The target is the bacterial thiamine biosynthesis protein ThiS: MTDTITINGQPQAYSQPQTVLQLLQSLKAPVTGVAVAVNDRIIPKSHHAELQITAGDRVEIVHAVGGG

The starting antibody Fv, with its heavy chain (HC) and light chain (LC) each numbered sequentially, is: VH: EVKLLESGPGLVQPSQTLSLTCTVSGFSLAKRSVSWVRQPPGKGLEWIAAILYIGLTEYNSALKSRLSINRDTSKSQVFLKMNSLQTEDTAIYFCTRQKFLENTIYWGPGTMVTVSS VL: DIQMTQSPPSLSASLGDKVTITCQASQDVFGLLAWYQQKPGKAPRQLIRYASSLALGTPSRFSGSGSGRDFSFSISNVASEDIASYYCLQLKDDLTFGAGTKLEIK

Here is the predicted structure of the unmutated complex.
């Protein structure tokens, strides 16, 4: 395994550049109702379609769960 | 240890351009994003601009037409420019970095900028 | 943009009082809300993370609660050292602060 990213603390294989939006789609995660941070910085939803994730990135995906 | 340190001109005149520098240590600008926050005297905190780890820039929409943020990753420096200064731009300017997993922000000590004739 | 409505803008309290400050977000912030204390001339200090968890070194007389869009911050047994301005901050999207609450001791 030469290239990986980390999603919510878990290593995942990384084979090609993808945007935050494409990553959410590939994980079958909701593309709405989520907050995404890359390398400790929240990525605004307006940038999900353009910001590319690369090897070594740490991604945190947070869902709205209601009531806290 | 993460550190951020702002430097700037102190006193500037209206209509001039503000140039601020944030020098960082303890992390790489190629891997972490930096933001600027300002606070006019006696008033609240206002987020104004950010440069993300990939070089993508974000600006407060009310200020966007006057702002430019850039960086030199090899010198560990982030630069903020604000054109057409007005007295209302008088504030302490802070350089910051988010730590998402701790739900917190690292702050520099701030640099005072006074816009006055 | 997420708007943060913080109230009240100012408070006067006696020593030993309990005071409460509120913030309402324009949308769900997923509990990604922090509370900051700022004394004049200094950078803000984080007191509360994740809406309700004490940051390291925060005295237990400080507390936070809330979820979704509605959040509260309280100081029990107000002391003279608590004279400061207090801000909520949402960290879910394009970091935005509440307008702040100035606490004075009468």
């Amino acid at each position: 395994m030469t290239d990986t990213i980390t999603i919510n603390g878990q290593p995942q294989a990384y084979s090609q550049p993808q945007t935050v939006l494409q990553l959410l789609q590939s994980l079958k995660a909701p593309v709405t109702g989520v907050a995404v941070a890359v390398n400790d910085r929240i990525i605004p939803k307006s940038h999900h379609a353009e910001l590319q994730i690369t090897a070594g990135d740490r991604v945190e995906i947070v869902h709205a769960v209601g009531g806290g | 240890e993460v550190k951020l340190l702002e430097s700037g001109p102190g006193l500037v005149q209206p209509s001039q351009t503000l140039s601020l520098t944030c020098t960082v240590s303890g992390f790489s600008l190629a891997k972490r994003s930096v933001s600027w926050v300002r606070q006019p005297p006696g008033k609240g905190l206002e987020w104004i601009a950010a440069i993300l780890y990939i070089g993508l820039t974000e600006y407060n929409s009310a200020l966007k037409s006057r702002l430019s943020i850039n960086r030199d990753t090899s010198k560990s420096q982030v630069f903020l420019k604000m054109n057409s200064l007005q007295t209302e731009d008088t504030a302490i300017y802070f350089c910051t970095r988010q730590k998402f997993l701790e739900n917190t922000i690292y702050w520099g000590p701030g640099t005072m900028v006074t816009v006055s004739s | 943009d997420i708007q943060m409505t913080q109230s009240p803008p100012s408070l006067s309290a006696s020593l030993g009082d309990k005071v409460t400050i509120t913030c309402q977000a324009s949308q769900d912030v997923f509990g990604l809300l922090a509370w900051y204390q700022q004394k004049p001339g200094k950078a803000p200090r984080q007191l509360i993370r994740y809406a309700s968890s004490l940051a390291l070194g925060t005295p237990s007389r400080f507390s936070g609660s809330g979820s979704g869009r509605d959040f509260s911050f309280s100081i029990s047994n107000v002391a003279s050292e608590d004279i400061a301005s207090y801000y909520c901050l949402q960290l879910k999207d394009d970091l935005t602060f509440g307008a702040g609450t100035k606490l004075e001791i009468k």

Nothing here is measured in the lab: structures and binding effects alike are computational predictions.

## Step 1: HC K99→R + HC F100→A + LC F30→H

HC K99 forms a salt bridge with target D40, while HC F100 lies against target A37, D40, I42, E60 and V62. LC F30 covers target G33, V34, A35, H63 and A64. Placed in the starting design, these mutations shift predicted binding unfavorably, so the start remains our template, the best design so far.

The variant has no reliable pose to inspect. Alanine removes the whole HC F100 ring, a plausible cost, though the other mutations may contribute.

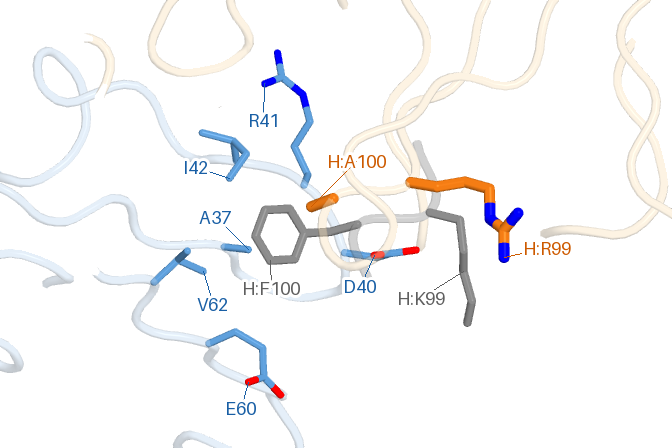
HC F100→A + HC K99→R near target D40, I42 and V62, with old side chains gray, new ones orange and target residues blue. Dashes in these pictures mark polar contacts in a single prediction; the text goes by what most predictions agree on, which may be fewer bonds.

## Step 2: LC F30→T + LC L91→I + LC D93→F

LC F30 spans the patch around target V34, LC L91 grazes target I42, and LC D93 rests on target P44. This light-chain trio greatly weakens predicted binding and is dropped.

The new contacts are uncertain, but threonine may be too small to cover what phenylalanine does.

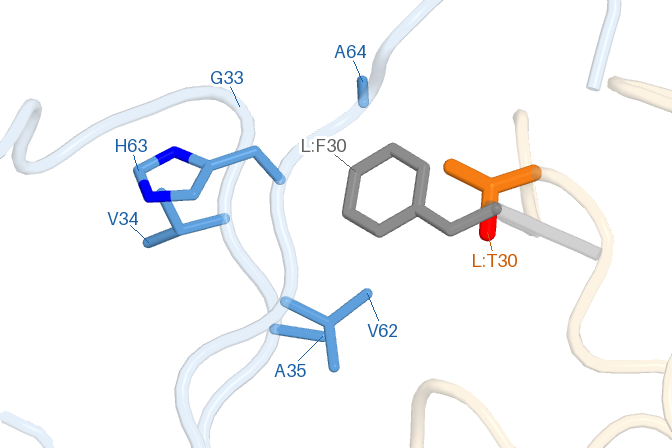
LC F30→T overlaid on the template's pose, near target V34, A35 and H63.

## Step 3: HC R32→Y + HC L56→I + LC D94→P

HC R32 sits near another positive charge, target R58. HC L56 touches target E50 and L51, and LC D94 meets target P44. Predicted affinity after these mutations stands far below that of the template, which stays.

No dependable pose emerges. Proline restricts the backbone and might distort CDR-L3, outweighing any relief of charge repulsion.

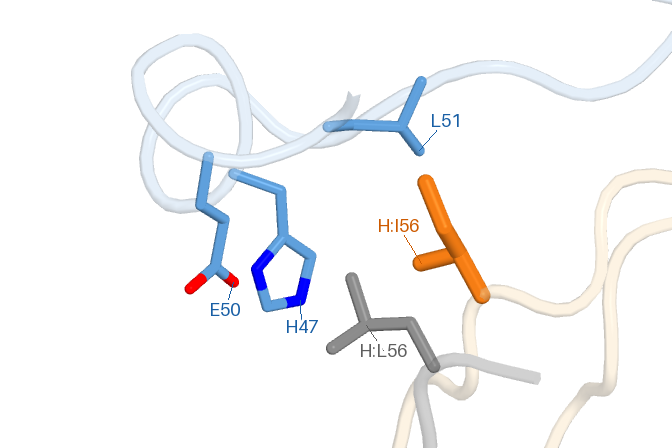
HC L56→I overlaid on the template's pose, beside target H47, E50 and L51.

## Step 4: HC K99→R + HC F100→Q + LC D94→I

HC K99 and HC F100 both hold target D40 from CDR-H3, and LC D94 leans on target P44. In silico, this combination should lower affinity sharply, so it is set aside.

The variant cannot be placed with confidence. Polar glutamine is probably a poor substitute for a ring against target I42 and V62.

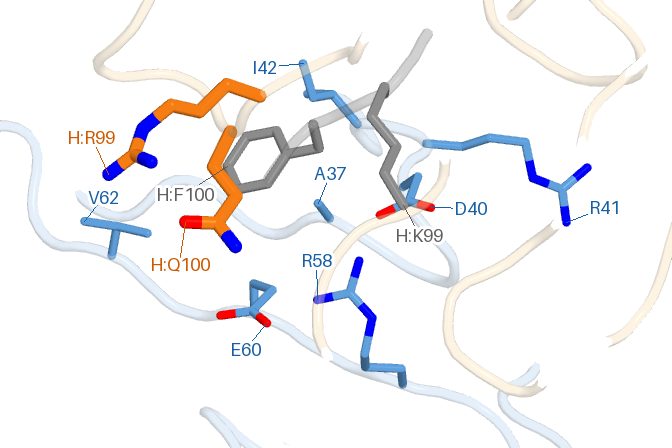
HC F100→Q + HC K99→R with target D40, I42, R58 and V62.

## Step 5: HC R32→L + HC F100→Y + LC F30→D

HC R32 neighbors target R58, while HC F100 and LC F30 cover the patches around target I42 and V34. In the template, these mutations shift modelled binding very unfavorably and are discarded.

Without a trustworthy pose, one guess is that burying tyrosine's hydroxyl or aspartate's charge costs too much lost hydration.

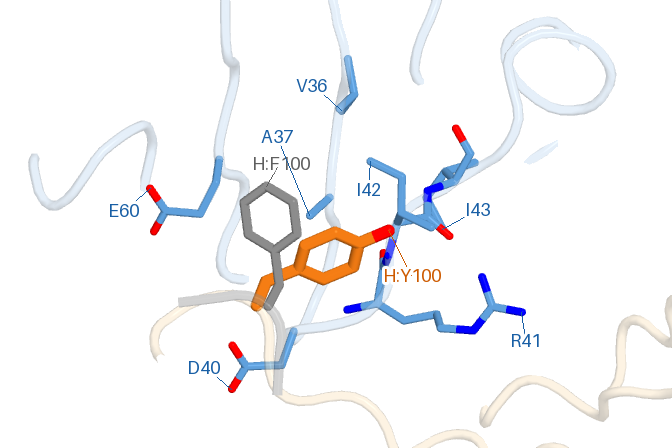
HC F100→Y superimposed on the template's pose, among target A37, D40, I42 and E60.

## Step 6: HC S33→A + HC Q98→Y + LC F30→P

HC S33 and HC Q98 touch target R41, and HC Q98 also hydrogen-bonds to the backbone of target I42. LC F30 lies over target V34. Changing all three strongly weakens predicted binding, and the template holds.

The binding geometry is unresolved. Tyrosine may not reproduce glutamine's hydrogen bond, and proline could reshape CDR-L1.

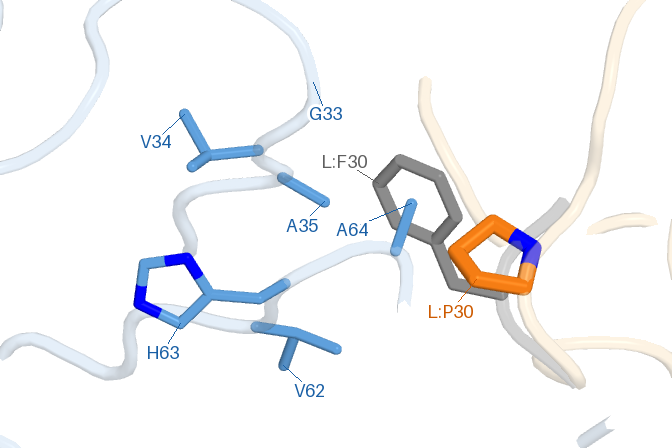
LC F30→P superimposed on the template's pose, by target G33, V34 and H63.

## Step 7: HC R32→H + HC I54→M + HC R97→H

HC R32 is close to target R58, HC I54 rests on target L51, and HC R97 pairs with target D40. Computed affinity afterward stands about level with the template's, so nothing is carried forward.

HC H32 now touches target N39, HC M54 reaches target Q52 as well as L51, and HC K31 gains a salt bridge to target D57. However, target D40 loses its bridges to HC positions 97 and 99. The gains and losses may cancel.

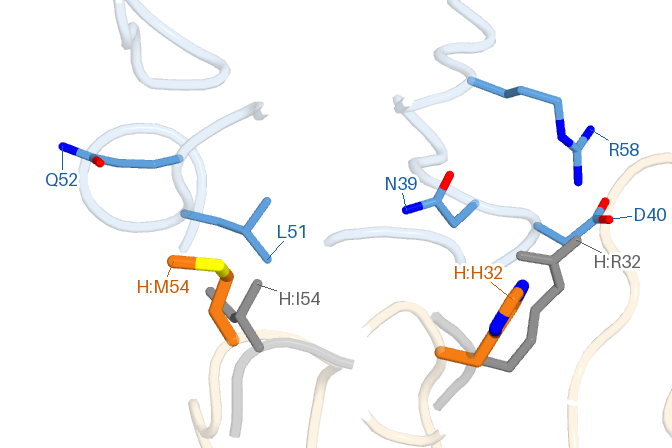
HC R32→H + HC I54→M with target N39, L51, Q52 and R58.

## Step 8: HC F100→L + LC F30→W

HC F100 contacts target A37, I42 and V62, and LC F30 the adjoining surface at target A35 and H63. By computation, the pair should lower affinity greatly, and it is not kept.

There is no convincing pose. Both replacements are hydrophobic, which suggests that shape also matters at one or both sites.

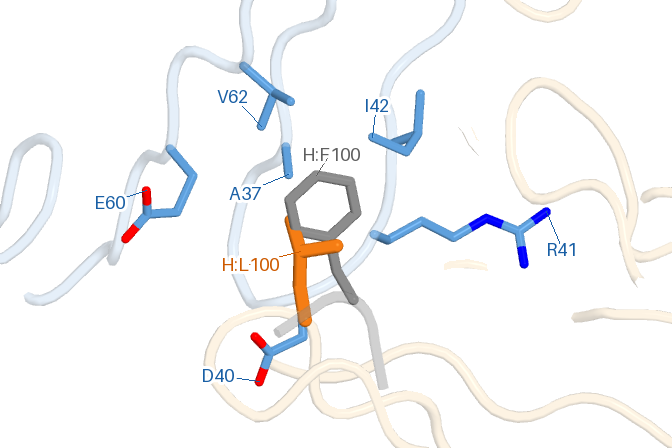
HC F100→L facing target A37, I42 and V62.

## Step 9: HC L52→Y + HC L101→N + LC D94→W

HC L52 lies along target R41, and LC D94 along target P44. HC L101 touches target E60 and bonds through its backbone to target D40. Added to the template, the mutations move predicted binding unfavorably and are left behind.

The pose is too uncertain to explain why, though two bulky rings might crowd the area around target P44.

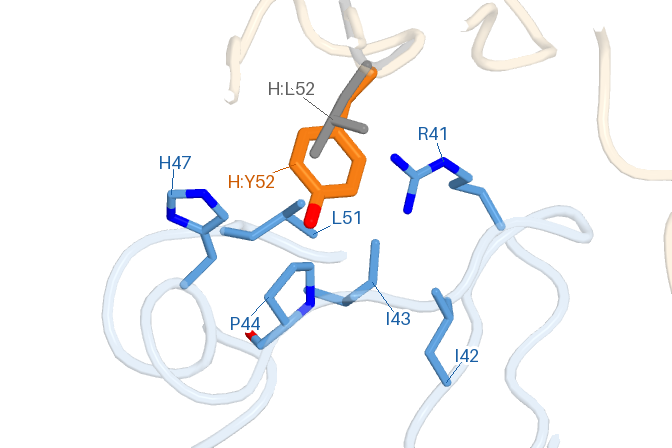
HC L52→Y overlaid on the template's pose, near target R41, I43 and P44.

## Step 10: HC L101→N + LC D93→Y

HC L101 sits by target D40 and E60, and LC D93 against target P44. This double mutation weakens predicted binding severely, so the template is unchanged.

No new contacts can be assigned. Asparagine may give up leucine's packing, or tyrosine may fit poorly beside the target's proline.

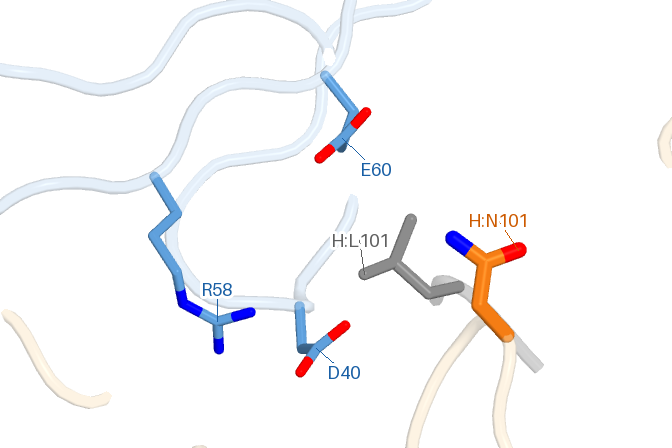
HC L101→N laid over the template's pose, with target D40, R58 and E60.

## Step 11: HC R32→Y + HC Q98→G + HC F100→Q

HC R32 is near target R58, while HC Q98 and HC F100 together grip target D40, R41 and I42. Expected affinity after these mutations falls far below the template's, and they are dropped.

The model settles on no clear pose. Losing both CDR-H3 side chains probably removes packing, and glycine may loosen the loop.

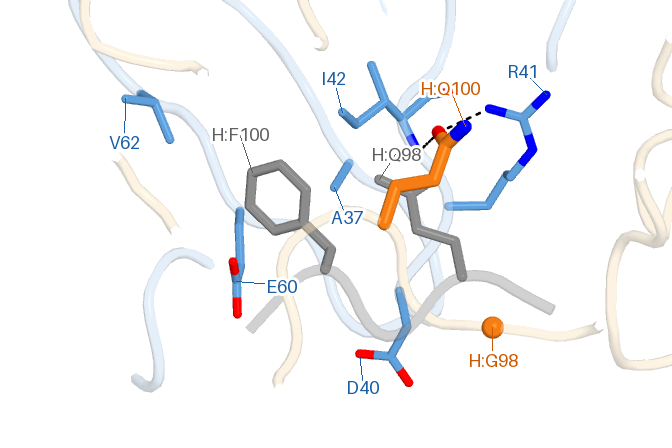
HC F100→Q + HC Q98→G beside target D40, R41 and I42.

## Step 12: HC L52→F + HC L101→R + LC K92→R

HC L52 touches target R41, HC L101 meets target D40 and E60, and LC K92 only brushes target A35 and I42. In silico, this set should raise affinity, and it becomes the template.

HC F52 spreads across target R41, I43, P44 and L51. HC R101 keeps the backbone bond and adds a salt bridge to target D40, despite nearby target R58. LC R92 remains peripheral. The wider packing and new charge pair plausibly outweigh two lost salt bridges, HC E58 to target R41 and HC K99 to target D40.

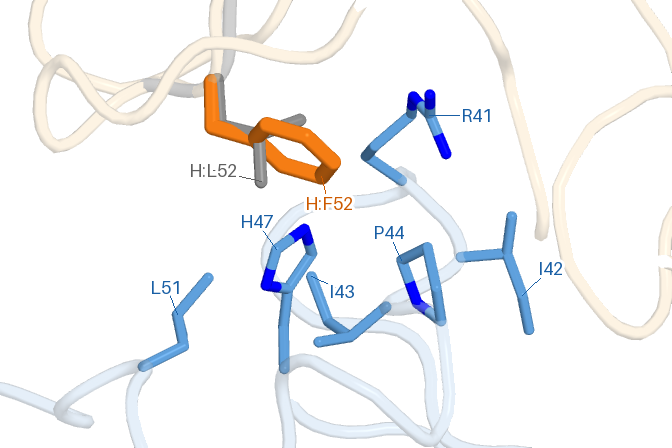
HC L52→F with target R41, I43, P44 and L51.

## Step 13: HC G55→N + HC E58→D

HC G55 has no lasting target contact, and HC E58 now just skims target P44 and H47. Placed in the template, the pair shifts predicted binding favorably and is carried forward.

The shorter HC D58 settles against target H47, while HC N55 still has no steady partner. Elsewhere, HC K31 engages target D57 and the backbone of target A55. A subtle repositioning of the loops could be responsible.

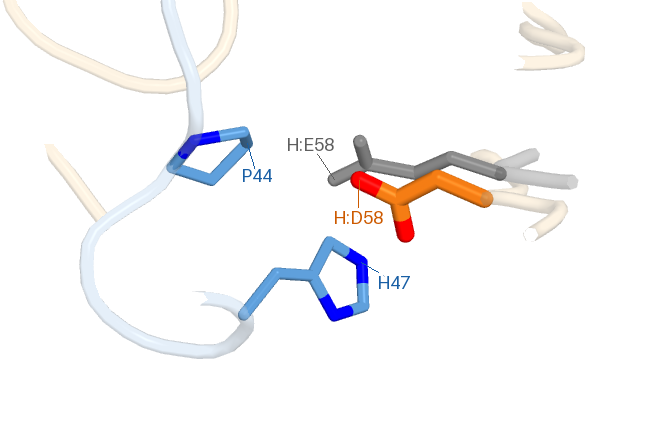
HC E58→D beside target P44 and H47.

## Step 14: HC Y53→S + HC I54→Q + HC L56→I

HC Y53 touches target V38 and hydrogen-bonds to target D57. HC I54 meets target L51, and HC L56 lies across target H47, E50 and L51. These CDR-H2 mutations strengthen predicted binding and join the template.

HC Q54 hydrogen-bonds to the backbone of target Q52, which isoleucine's side chain cannot do. HC I56 keeps leucine's partners, and HC K99 regains its bridge to target D40. These gains may more than repay the contacts surrendered by the small HC S53.

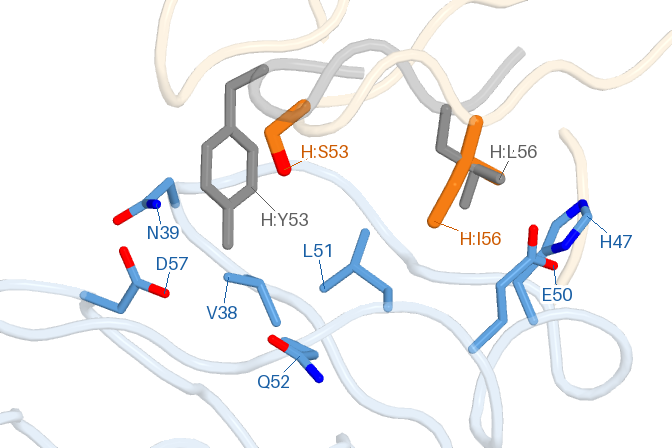
HC L56→I + HC Y53→S near target V38, H47, L51 and D57.

## Step 15: HC Q54→L + HC R101→D

HC Q54 bonds to the backbone of target Q52, and HC R101 pairs with target D40. Predicted affinity after both mutations stands far below that of the template, which is retained.

HC L54 loses steady contact. HC D101 keeps its backbone bond but puts a negative charge near target D40 and E60. Repulsion together with the missing hydrogen bond is a likely cause.

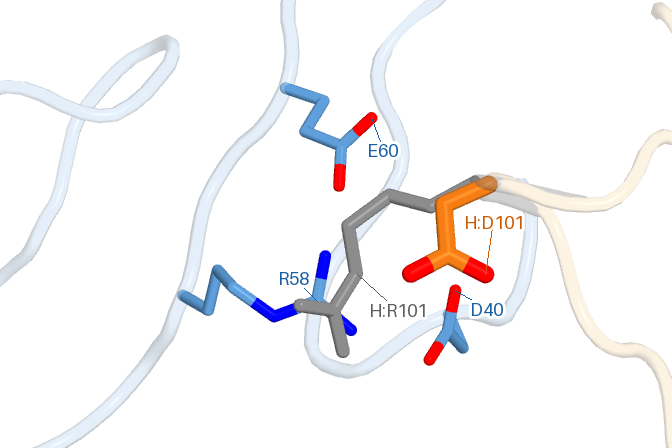
HC R101→D among target D40, R58 and E60.

## Step 16: HC S53→K + HC D58→E

HC S53 hardly reaches target L51, while HC D58 rests on and hydrogen-bonds to target H47. In silico, these mutations should leave affinity about the same, so the template stays.

HC K53 gains a salt bridge to target D57 and hydrogen bonds to target Q52 and T54. Perhaps offsetting this, HC K31 loses its own bond to target T54, and HC E58 bonds to target H47 without the earlier packing.

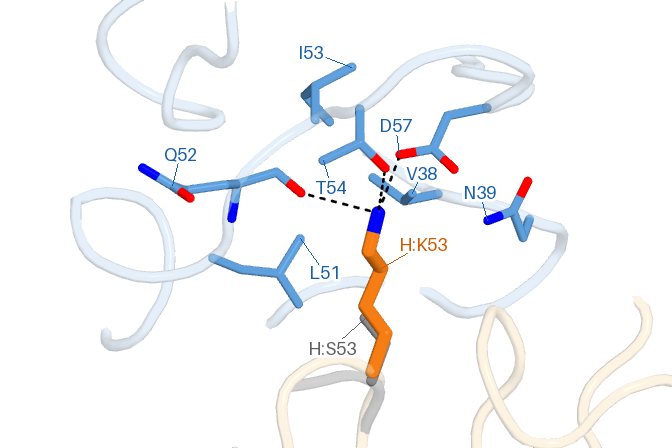
HC S53→K with target L51, Q52, T54 and D57.

## Step 17: HC F52→M + HC R101→D

HC F52 covers target R41, I43 and P44, and HC R101 bridges to target D40 while close to target R58. Placed in the template, the pair leaves predicted binding roughly where it was and is not adopted.

HC M52 retains target R41 and P44. HC D101 still faces target D40 but this time forms a salt bridge with target R58, which may compensate. Aspartate can thus be tolerated here, so the loss in step 15 may stem from HC Q54→L or from that particular combination.

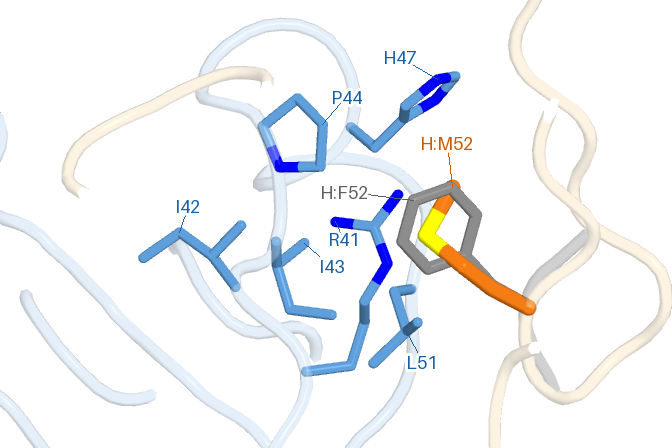
HC F52→M near target R41, I43 and P44.

## What ThiS wants from a binder

The best design is the template from step 14: VH: EVKLLESGPGLVQPSQTLSLTCTVSGFSLAKRSVSWVRQPPGKGLEWIAAIFSQNITDYNSALKSRLSINRDTSKSQVFLKMNSLQTEDTAIYFCTRQKFRENTIYWGPGTMVTVSS VL: DIQMTQSPPSLSASLGDKVTITCQASQDVFGLLAWYQQKPGKAPRQLIRYASSLALGTPSRFSGSGSGRDFSFSISNVASEDIASYYCLQLRDDLTFGAGTKLEIK

It carries HC L52→F + HC Y53→S + HC I54→Q + HC G55→N + HC L56→I + HC E58→D + HC L101→R + LC K92→R. Its predicted binding is far better than the start's, with moderate confidence in the modelled interface.

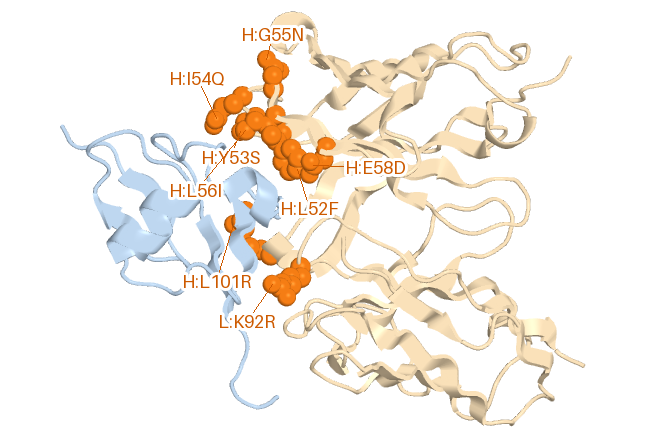
The final complex, with ThiS pale blue, the binder pale orange and side chains that differ from the start as orange spheres.

Because mutations always come in groups here, preferences at single positions are inferences. The predictions favor keeping two phenylalanines: HC F100 over target A37, I42 and V62, and LC F30 around target V34 and H63. They also favor a CDR-H3 that holds the backbone of target I42 through HC Q98 and offers positive charge to target D40 through HC K99 and HC R101. An acid at HC 101 appears workable when it pairs with target R58.

CDR-H2 offers the most room for change. The favored pattern is a large hydrophobic residue at HC 52 against target R41 and P44, a hydrogen-bonding one at HC 54 for target Q52, an aliphatic one at HC 56 by target L51, and a short acid at HC 58 for target H47. In CDR-H1, HC K31 adds a charge partner for target D57.

The predictions argue against replacing HC F100, LC F30 or HC Q98, and against bulky or nonpolar substitutes for LC D93 and LC D94 beside target P44. Every combination containing such a change is predicted to bind less well.